Designing a nanobody against a polymerase beta nucleotidyltransferase domain

This site on a polymerase beta nucleotidyltransferase domain-containing protein sets acidic side chains beside aromatic and aliphatic ones, so a binder must accommodate charge and oily surface within one footprint. The effects on binding described here, like the structures, come from calculation and not from experiment.

Target sequence: MLKGKSKIEEKITIATDYLKSLGCKEIILFGSLAIGDADEFSDIDLAVSGISPRTYFKTVTEISSKVGCKVDLITMDYISENFREKIRKEGRTLYAK

Starting nanobody: QVQLVESGGGLVQAGGSLRLSCAASGRTFSIKIMGWFRQAPGKEREFVAAIILKYGDTYYADSVKGRFTISRDNAKNTVYLQMNSLKPEDTAVYYCAARLFTIDARDESLYNYWGQGTQVTVSS

This is the structural model for those sequences.
């Protein structure tokens, strides 16, 4: 058995590289993948900061196709403080500028 | 493509309670946030409460915090608004709304689907 993480981690890398190309400040993986309770068909839950609402709306229509699985993208800039705190506490930072 | 049906409105005395329900049908897998707005006669529609369906996180207007509770039953595609300690100023038509993106749950202009509304009347 080669490393059992390779398919989902490749998709996370693709998502991270795409989001970095859009100029975001921070990318956080959260949800089931961040706590290690996921399979190769699981959603990728990502939170980003530092992108405009226009960029966010465009990105949510494109990202799942670019990654090859369902990506649920939220922006840290436009959610409640309580939800932001939960994401930072439970998530894993994939990128920070 | 998404239909929202509210129920549970009615007449109640001040200090009483009501529970509103909103059932979603159609393409419900696309819904990210469901919420409640209200409009009193002669006033603008205002945000009341919202919940992010996948994560369960909630948002409330200051005027209802501590008195109202939004909850979800994802298996039934239904959200509820439990309204306690009702005041005459809570009198309004309450609208269920749904949105397809997880951004700014309080901004009504970003909600894609709306119910027909249910009347809540709180008498003194």
């Amino acid at each position: 058995m080669l490393k059992g993480k390779s398919k989902i981690e490749e998709k996370i890398t693709i998502a991270t590289d795409y989001l970095k190309s859009l100029g975001c400040k921070e990318i956080i993986l959260f949800g089931s993948l961040a706590i290690g309770d996921a399979d190769e068909f699981s959603d990728i839950d990502l939170a980003v900061s530092g992108i405009s609402p226009r960029t966010y709306f465009k990105t949510v229509t494109e990202i799942s196709s670019k990654v090859g699985c369902k990506v649920d993208l939220i922006t840290m800039d436009y959610i409640s403080e309580n939800f932001r705190e939960k994401i930072r506490k439970e998530g894993r930072t994939l990128y920070a500028k | 493509q998404v239909q929202l049906v509210e129920s549970g409105g009615g007449l109640v005395q001040a200090g009483g309670s009501l529970r509103l329900s909103c059932a979603a049908s159609g393409r419900t897998f696309s819904i990210k946030i469901m919420g409640w707005f209200r409009q009193a006669p002669g006033k603008e529609r205002e945000f009341v409460a919202a919940i992010i369906l996948k994560y369960g996180d909630t948002y409330y207007a200051d005027s209802v915090k501590g008195r109202f509770t939004i909850s979800r039953d994802n298996a039934k595609n239904t959200v509820y608004l439990q309204m306690n300690s009702l005041k005459p100023e809570d009198t309004a038509v309450y609208y269920c709304a749904a949105r397809l993106f997880t951004i700014d749950a309080r901004d009504e202009s970003l909600y894609n689907y709306w119910g027909q509304g249910t009347q809540v009347t709180v008498s003194s």

Residues are numbered sequentially along each chain, without an antibody numbering scheme. Every change is in the binder and is made on the running best, initially the starting nanobody.

1. What does D57->T + D104->L do? In CDR2, D57 lies against target F83 and pairs with K86, while D104 in CDR3 shares a backbone hydrogen bond with target Y78. The variant is a much poorer predicted binder and cannot be placed reliably on the target. Removing negative charge may be the cause, but neither change is isolated.

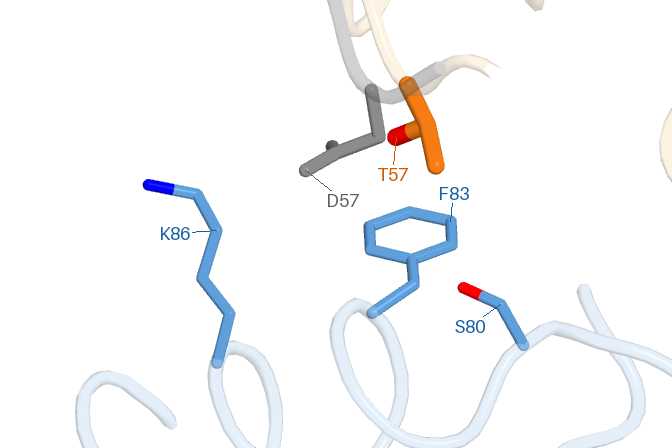
D57->T near target S80, F83 and K86, with the old side chain gray, the new one orange and the target blue. Each close-up shows one of several predicted models, with close polar atoms joined by dashes; only those that persist from model to model count as bonds in the text.

2. How does Y59->M + T102->M fare? Y59 in CDR2 rests on target S80, and T102 in CDR3 on target I74. The modelled interaction gets stronger, making this the running best. M59 only grazes target Y78, while M102 meets D72 and I74 and makes a backbone hydrogen bond to Y56. Binder K32 loses its salt bridge to target D72. Methionine's reach at 102 plausibly helps, though either change could contribute.

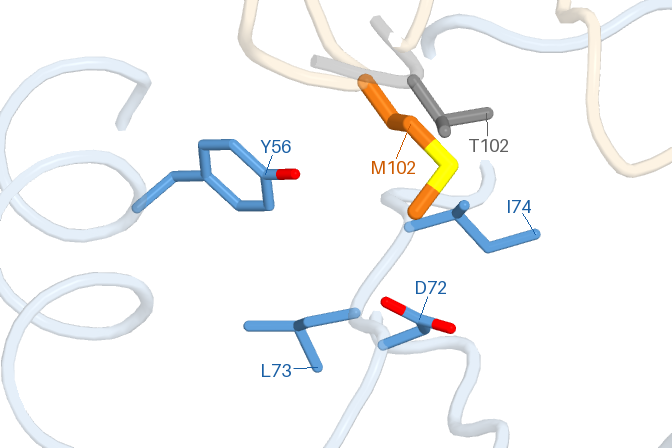
T102->M beside target Y56, D72, L73 and I74.

3. What follows from K54->Y + F101->L? K54 in CDR2 forms salt bridges with target D43, D45 and D72, and F101 in CDR3 covers target F57 and V60. This variant is expected to be a far weaker binder, with no dependable binding geometry. Tyrosine cannot balance the acidic cluster and leucine offers less surface than phenylalanine, so either could be responsible.

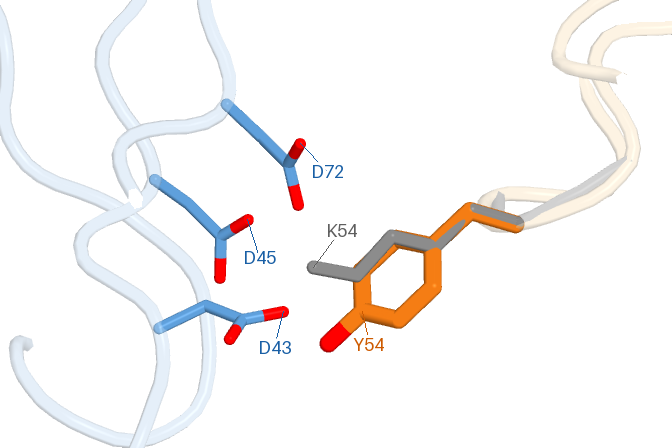
K54->Y, overlaid on the earlier pose, with target D43, D45 and D72.

4. What about I52->S + I103->T? I52 in CDR2 now just brushes target I79, while I103 in CDR3 sits against target P53, Y56, F57 and Y78. The result is a poorer predicted binder. S52 finds no lasting partner, T103 loses P53, and binder M102 leaves target D72. Smaller, more polar side chains probably cover this oily surface less well.

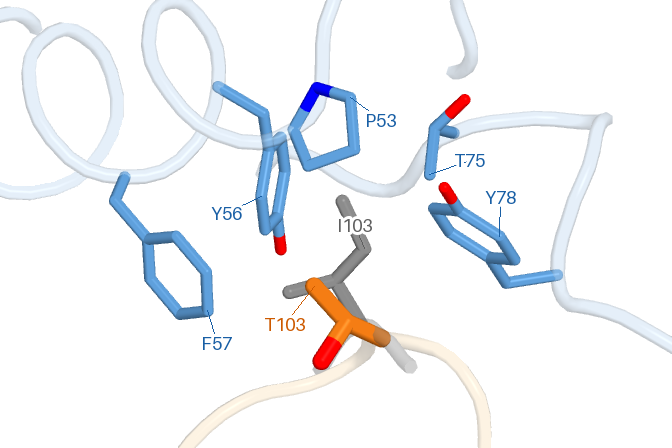
I103->T among target P53, Y56, F57, T75 and Y78.

5. Does M59->V make a difference? M59 has only a glancing contact with target Y78. The modelled interaction stays about the same, and the running best stands. V59 touches target S80 just as lightly, suggesting a peripheral position.

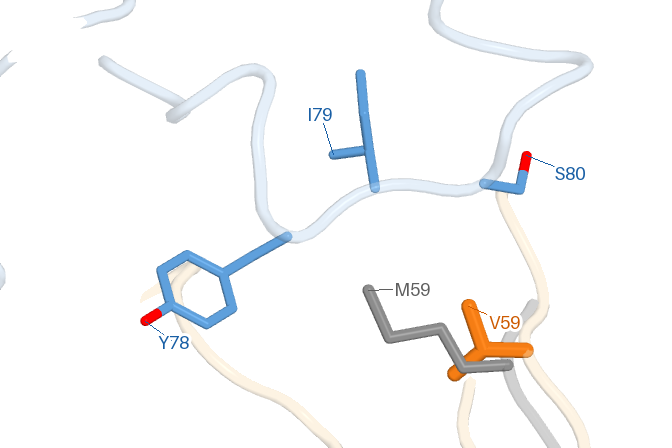
M59->V near target Y78, I79 and S80.

6. Where does D57->E + M102->T lead? D57 now hydrogen-bonds to target S80, including its backbone, and leans on S80 and F83; M102 meets target Y56, D72 and I74. The modelled interaction gets weaker. E57 keeps F83 but trades S80 for a salt bridge to K86, T102 loses D72, and binder I52 gains target F83. Either lost contact could matter.

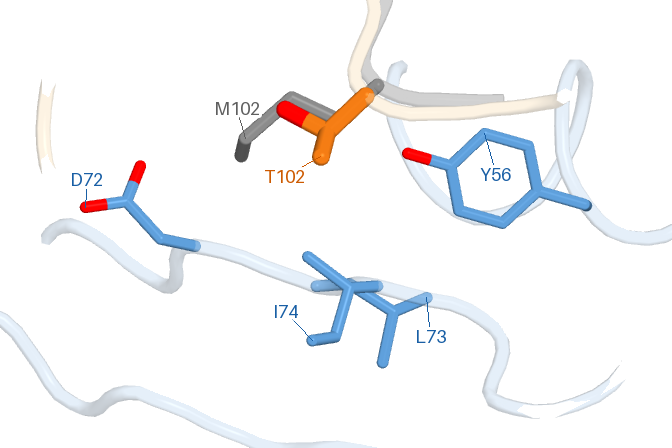
M102->T beside target Y56, D72, L73 and I74.

7. And D57->E alone? D57 again starts against target S80 and F83. This is a poorer predicted binder too. E57 reaches K86 but gives up the S80 hydrogen bonds, so the extra methylene seems to carry the carboxylate past its preferred partner.

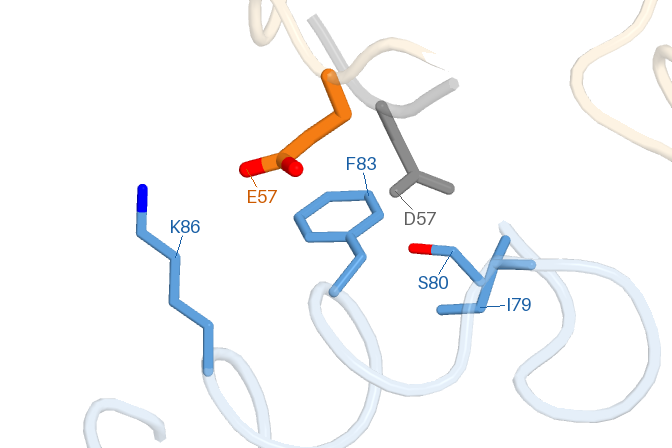
D57->E with target I79, S80, F83 and K86.

8. What happens with D57->N? An amide of similar size replaces the carboxylate bonded to target S80, next to F83. The modelled interaction gets much weaker. N57 retains only F83. Taken with the glutamate result, this suggests that both charge and length matter here.

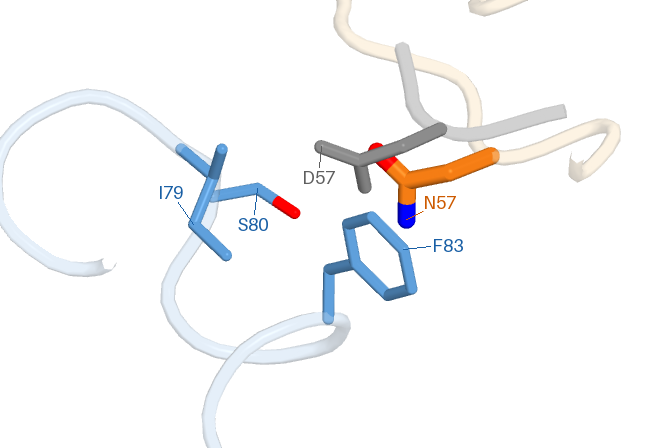
D57->N with target I79, S80 and F83.

9. How about Y55->N + I103->F? Y55 in CDR2 lies against target F30, D45 and F83 and hydrogen-bonds to D45; I103 contacts target P53, Y56, F57 and Y78. A far weaker binder is expected, and no trustworthy complex emerges. Losing the ring at 55 is a plausible cause, but the effect of F103 cannot be separated from it.

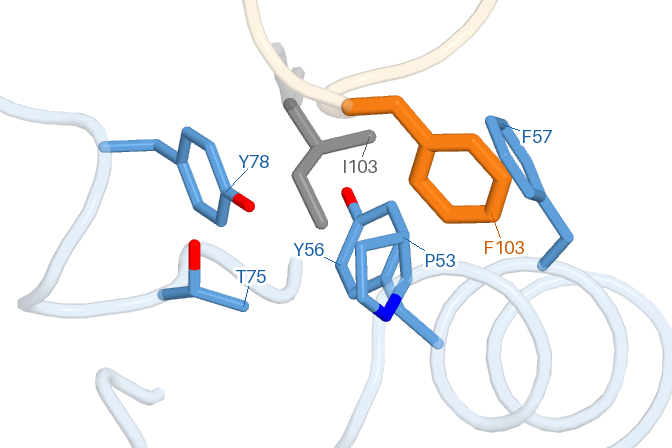
I103->F, overlaid on the earlier pose, with target P53, Y56, F57, T75 and Y78.

10. What comes of I52->L + D57->E? I52 skims target I79, and D57 engages target S80 and F83. Together they give a poorer predicted binder. L52 reaches F83, while E57 again swaps S80 for K86. The leucine contact apparently fails to make up for the lost hydrogen bonds.

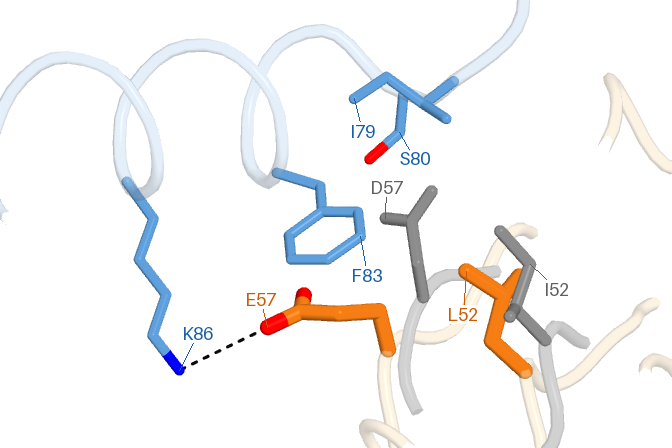
I52->L + D57->E near target I79, S80, F83 and K86.

11. What is the effect of Y55->V + L110->E? Y55 spans target F30, D45 and F83, whereas L110 in CDR3 has no persistent partner. The modelled interaction gets far weaker, and the nanobody's placement is uncertain. Valine supplies neither ring nor hydroxyl, which is the likelier explanation, although the new charge at 110 may contribute.

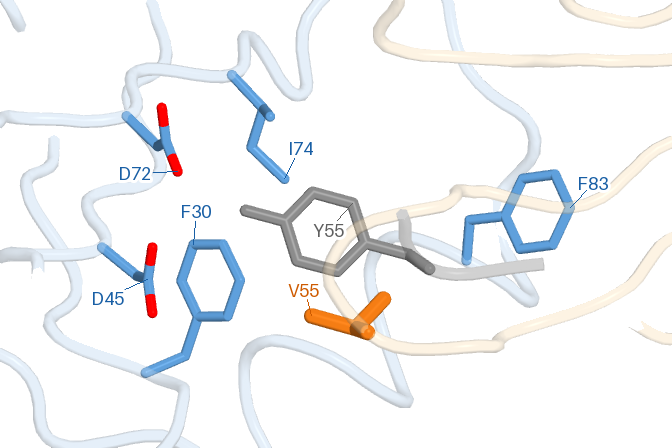
Y55->V with target F30, D45, D72, I74 and F83.

12. How does Y55->R behave? The tyrosine it replaces bonds to target D45 and touches F30 and F83. The variant is a much poorer predicted binder, with no credible docked arrangement. Although arginine could in principle pair with D45, it probably cannot replace a neutral ring against the phenylalanines.

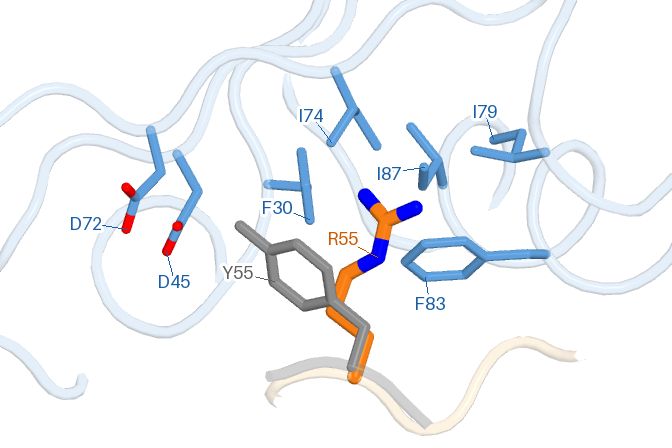
Y55->R, overlaid on the earlier pose, with target F30, D45, D72, I74, I79, F83 and I87.

13. What does M59->I + I103->W bring? M59 grazes target Y78, and I103 rests on target P53, Y56, F57 and Y78. This variant is expected to be a stronger binder and becomes the running best. I59 stays marginal, W103 keeps the isoleucine's partners and adds T75, and binder K32 regains its salt bridge to target D72. The broad indole likely fills this patch better, though it is not tested alone.

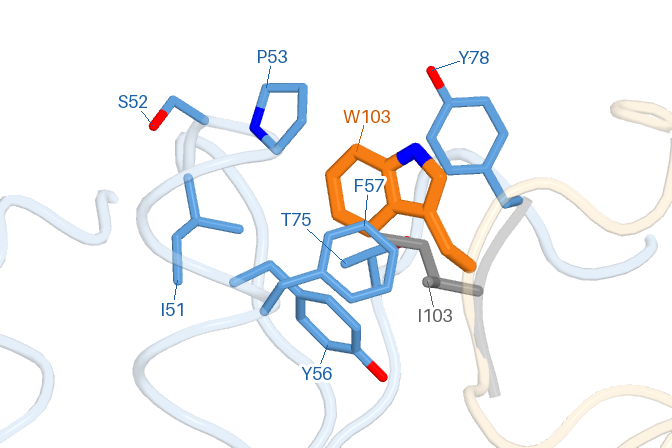
I103->W among target I51, S52, P53, Y56, F57, T75 and Y78.

14. Does R99->Q matter? R99 in CDR3 makes no sustained contact with the target. The variant is a better predicted binder and takes over as the running best. Q99 has no steady partner either, but binder W103 now also reaches target I51 and S52, while the K32 salt bridge disappears. Direct contacts at 99 do not explain the gain; the loop may settle differently.

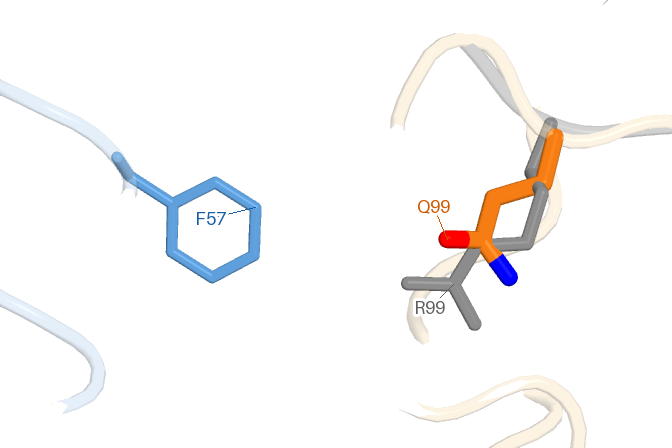
R99->Q, shown with target F57.

15. How does W103->K + L110->I turn out? W103 spreads over target I51, S52, P53, Y56, F57, T75 and Y78, and L110 now touches target F57. The modelled interaction gets weaker. K103 meets only F57 and V60, while I110 keeps F57. Binder F101 loses target F57 and gains T61, and binder D104 picks up F57. A slender, charged lysine probably suits the tryptophan's patch poorly.

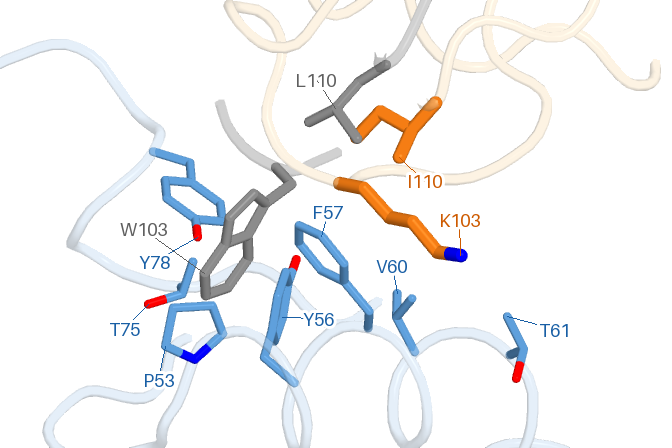
W103->K + L110->I with target P53, Y56, F57, V60, T61, T75 and Y78.

16. What results from Y55->F + D57->N? Y55 hydrogen-bonds to target D45 beside F30 and F83, and D57 to target S80. The pair is expected to make a far weaker binder. F55 keeps its packing but loses the hydrogen bond; N57 still bonds to S80, though no longer to its backbone. Since D57->N alone was already very costly, the value of the tyrosine hydroxyl remains unclear.

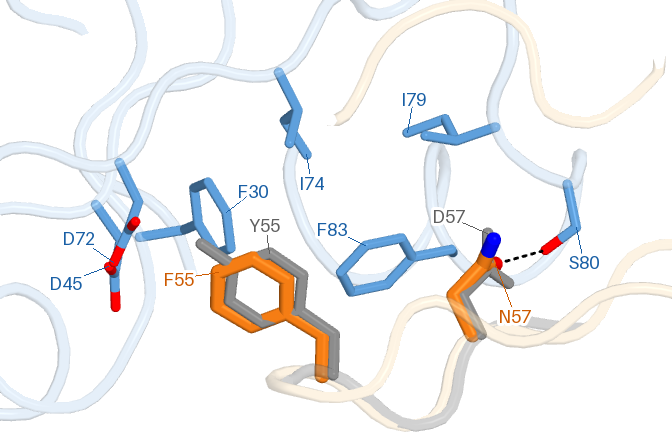
Y55->F + D57->N with target F30, D45, D72, I74, I79, S80 and F83.

17. What does I59->L do? I59 lightly touches target Y78 and S80. The variant is a comparable predicted binder, so the running best stays. L59 sits more firmly on S80, but this edge position seems indifferent among similar oily side chains.

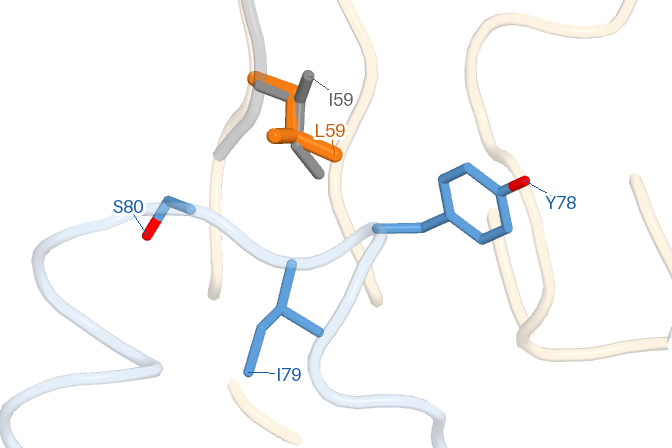
I59->L near target Y78, I79 and S80.

The best design overall is variant 14, which differs from the start by Y59->I + R99->Q + T102->M + I103->W. It is a far better predicted binder, with a confidently modelled interface.

Final nanobody: QVQLVESGGGLVQAGGSLRLSCAASGRTFSIKIMGWFRQAPGKEREFVAAIILKYGDTIYADSVKGRFTISRDNAKNTVYLQMNSLKPEDTAVYYCAAQLFMWDARDESLYNYWGQGTQVTVSS

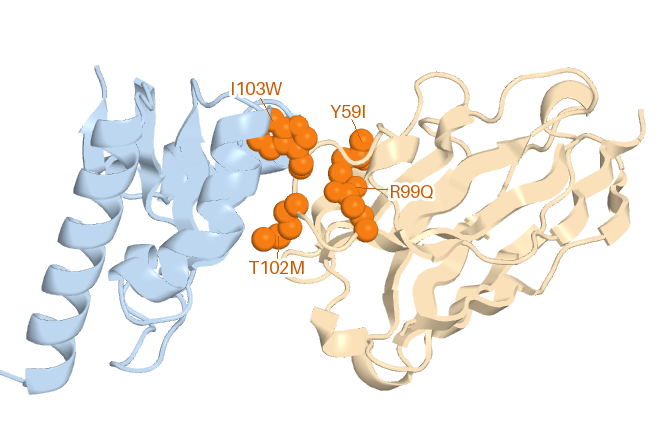
The final complex, with the target pale blue, the binder pale orange and side chains that differ from the start as orange spheres.

What does this target want from a binder? In CDR2, the predictions favor a short carboxylate at 57 for target S80 and a tyrosine at 55 against F30, D45 and F83. They are also consistent with keeping K54 at the acidic cluster of D43, D45 and D72, though it is never changed alone.

In CDR3, they favor large hydrophobic side chains: F101 on target F57 and V60, M102 along D72 and I74, and W103 across the patch around Y56, F57 and Y78, each supported only by paired changes. Glutamine is preferred to arginine at 99, and position 59 accepts methionine, valine, isoleucine or leucine. The predictions argue against lengthening or neutralizing D57, removing the ring at 55, and placing a small polar or charged side chain at 103.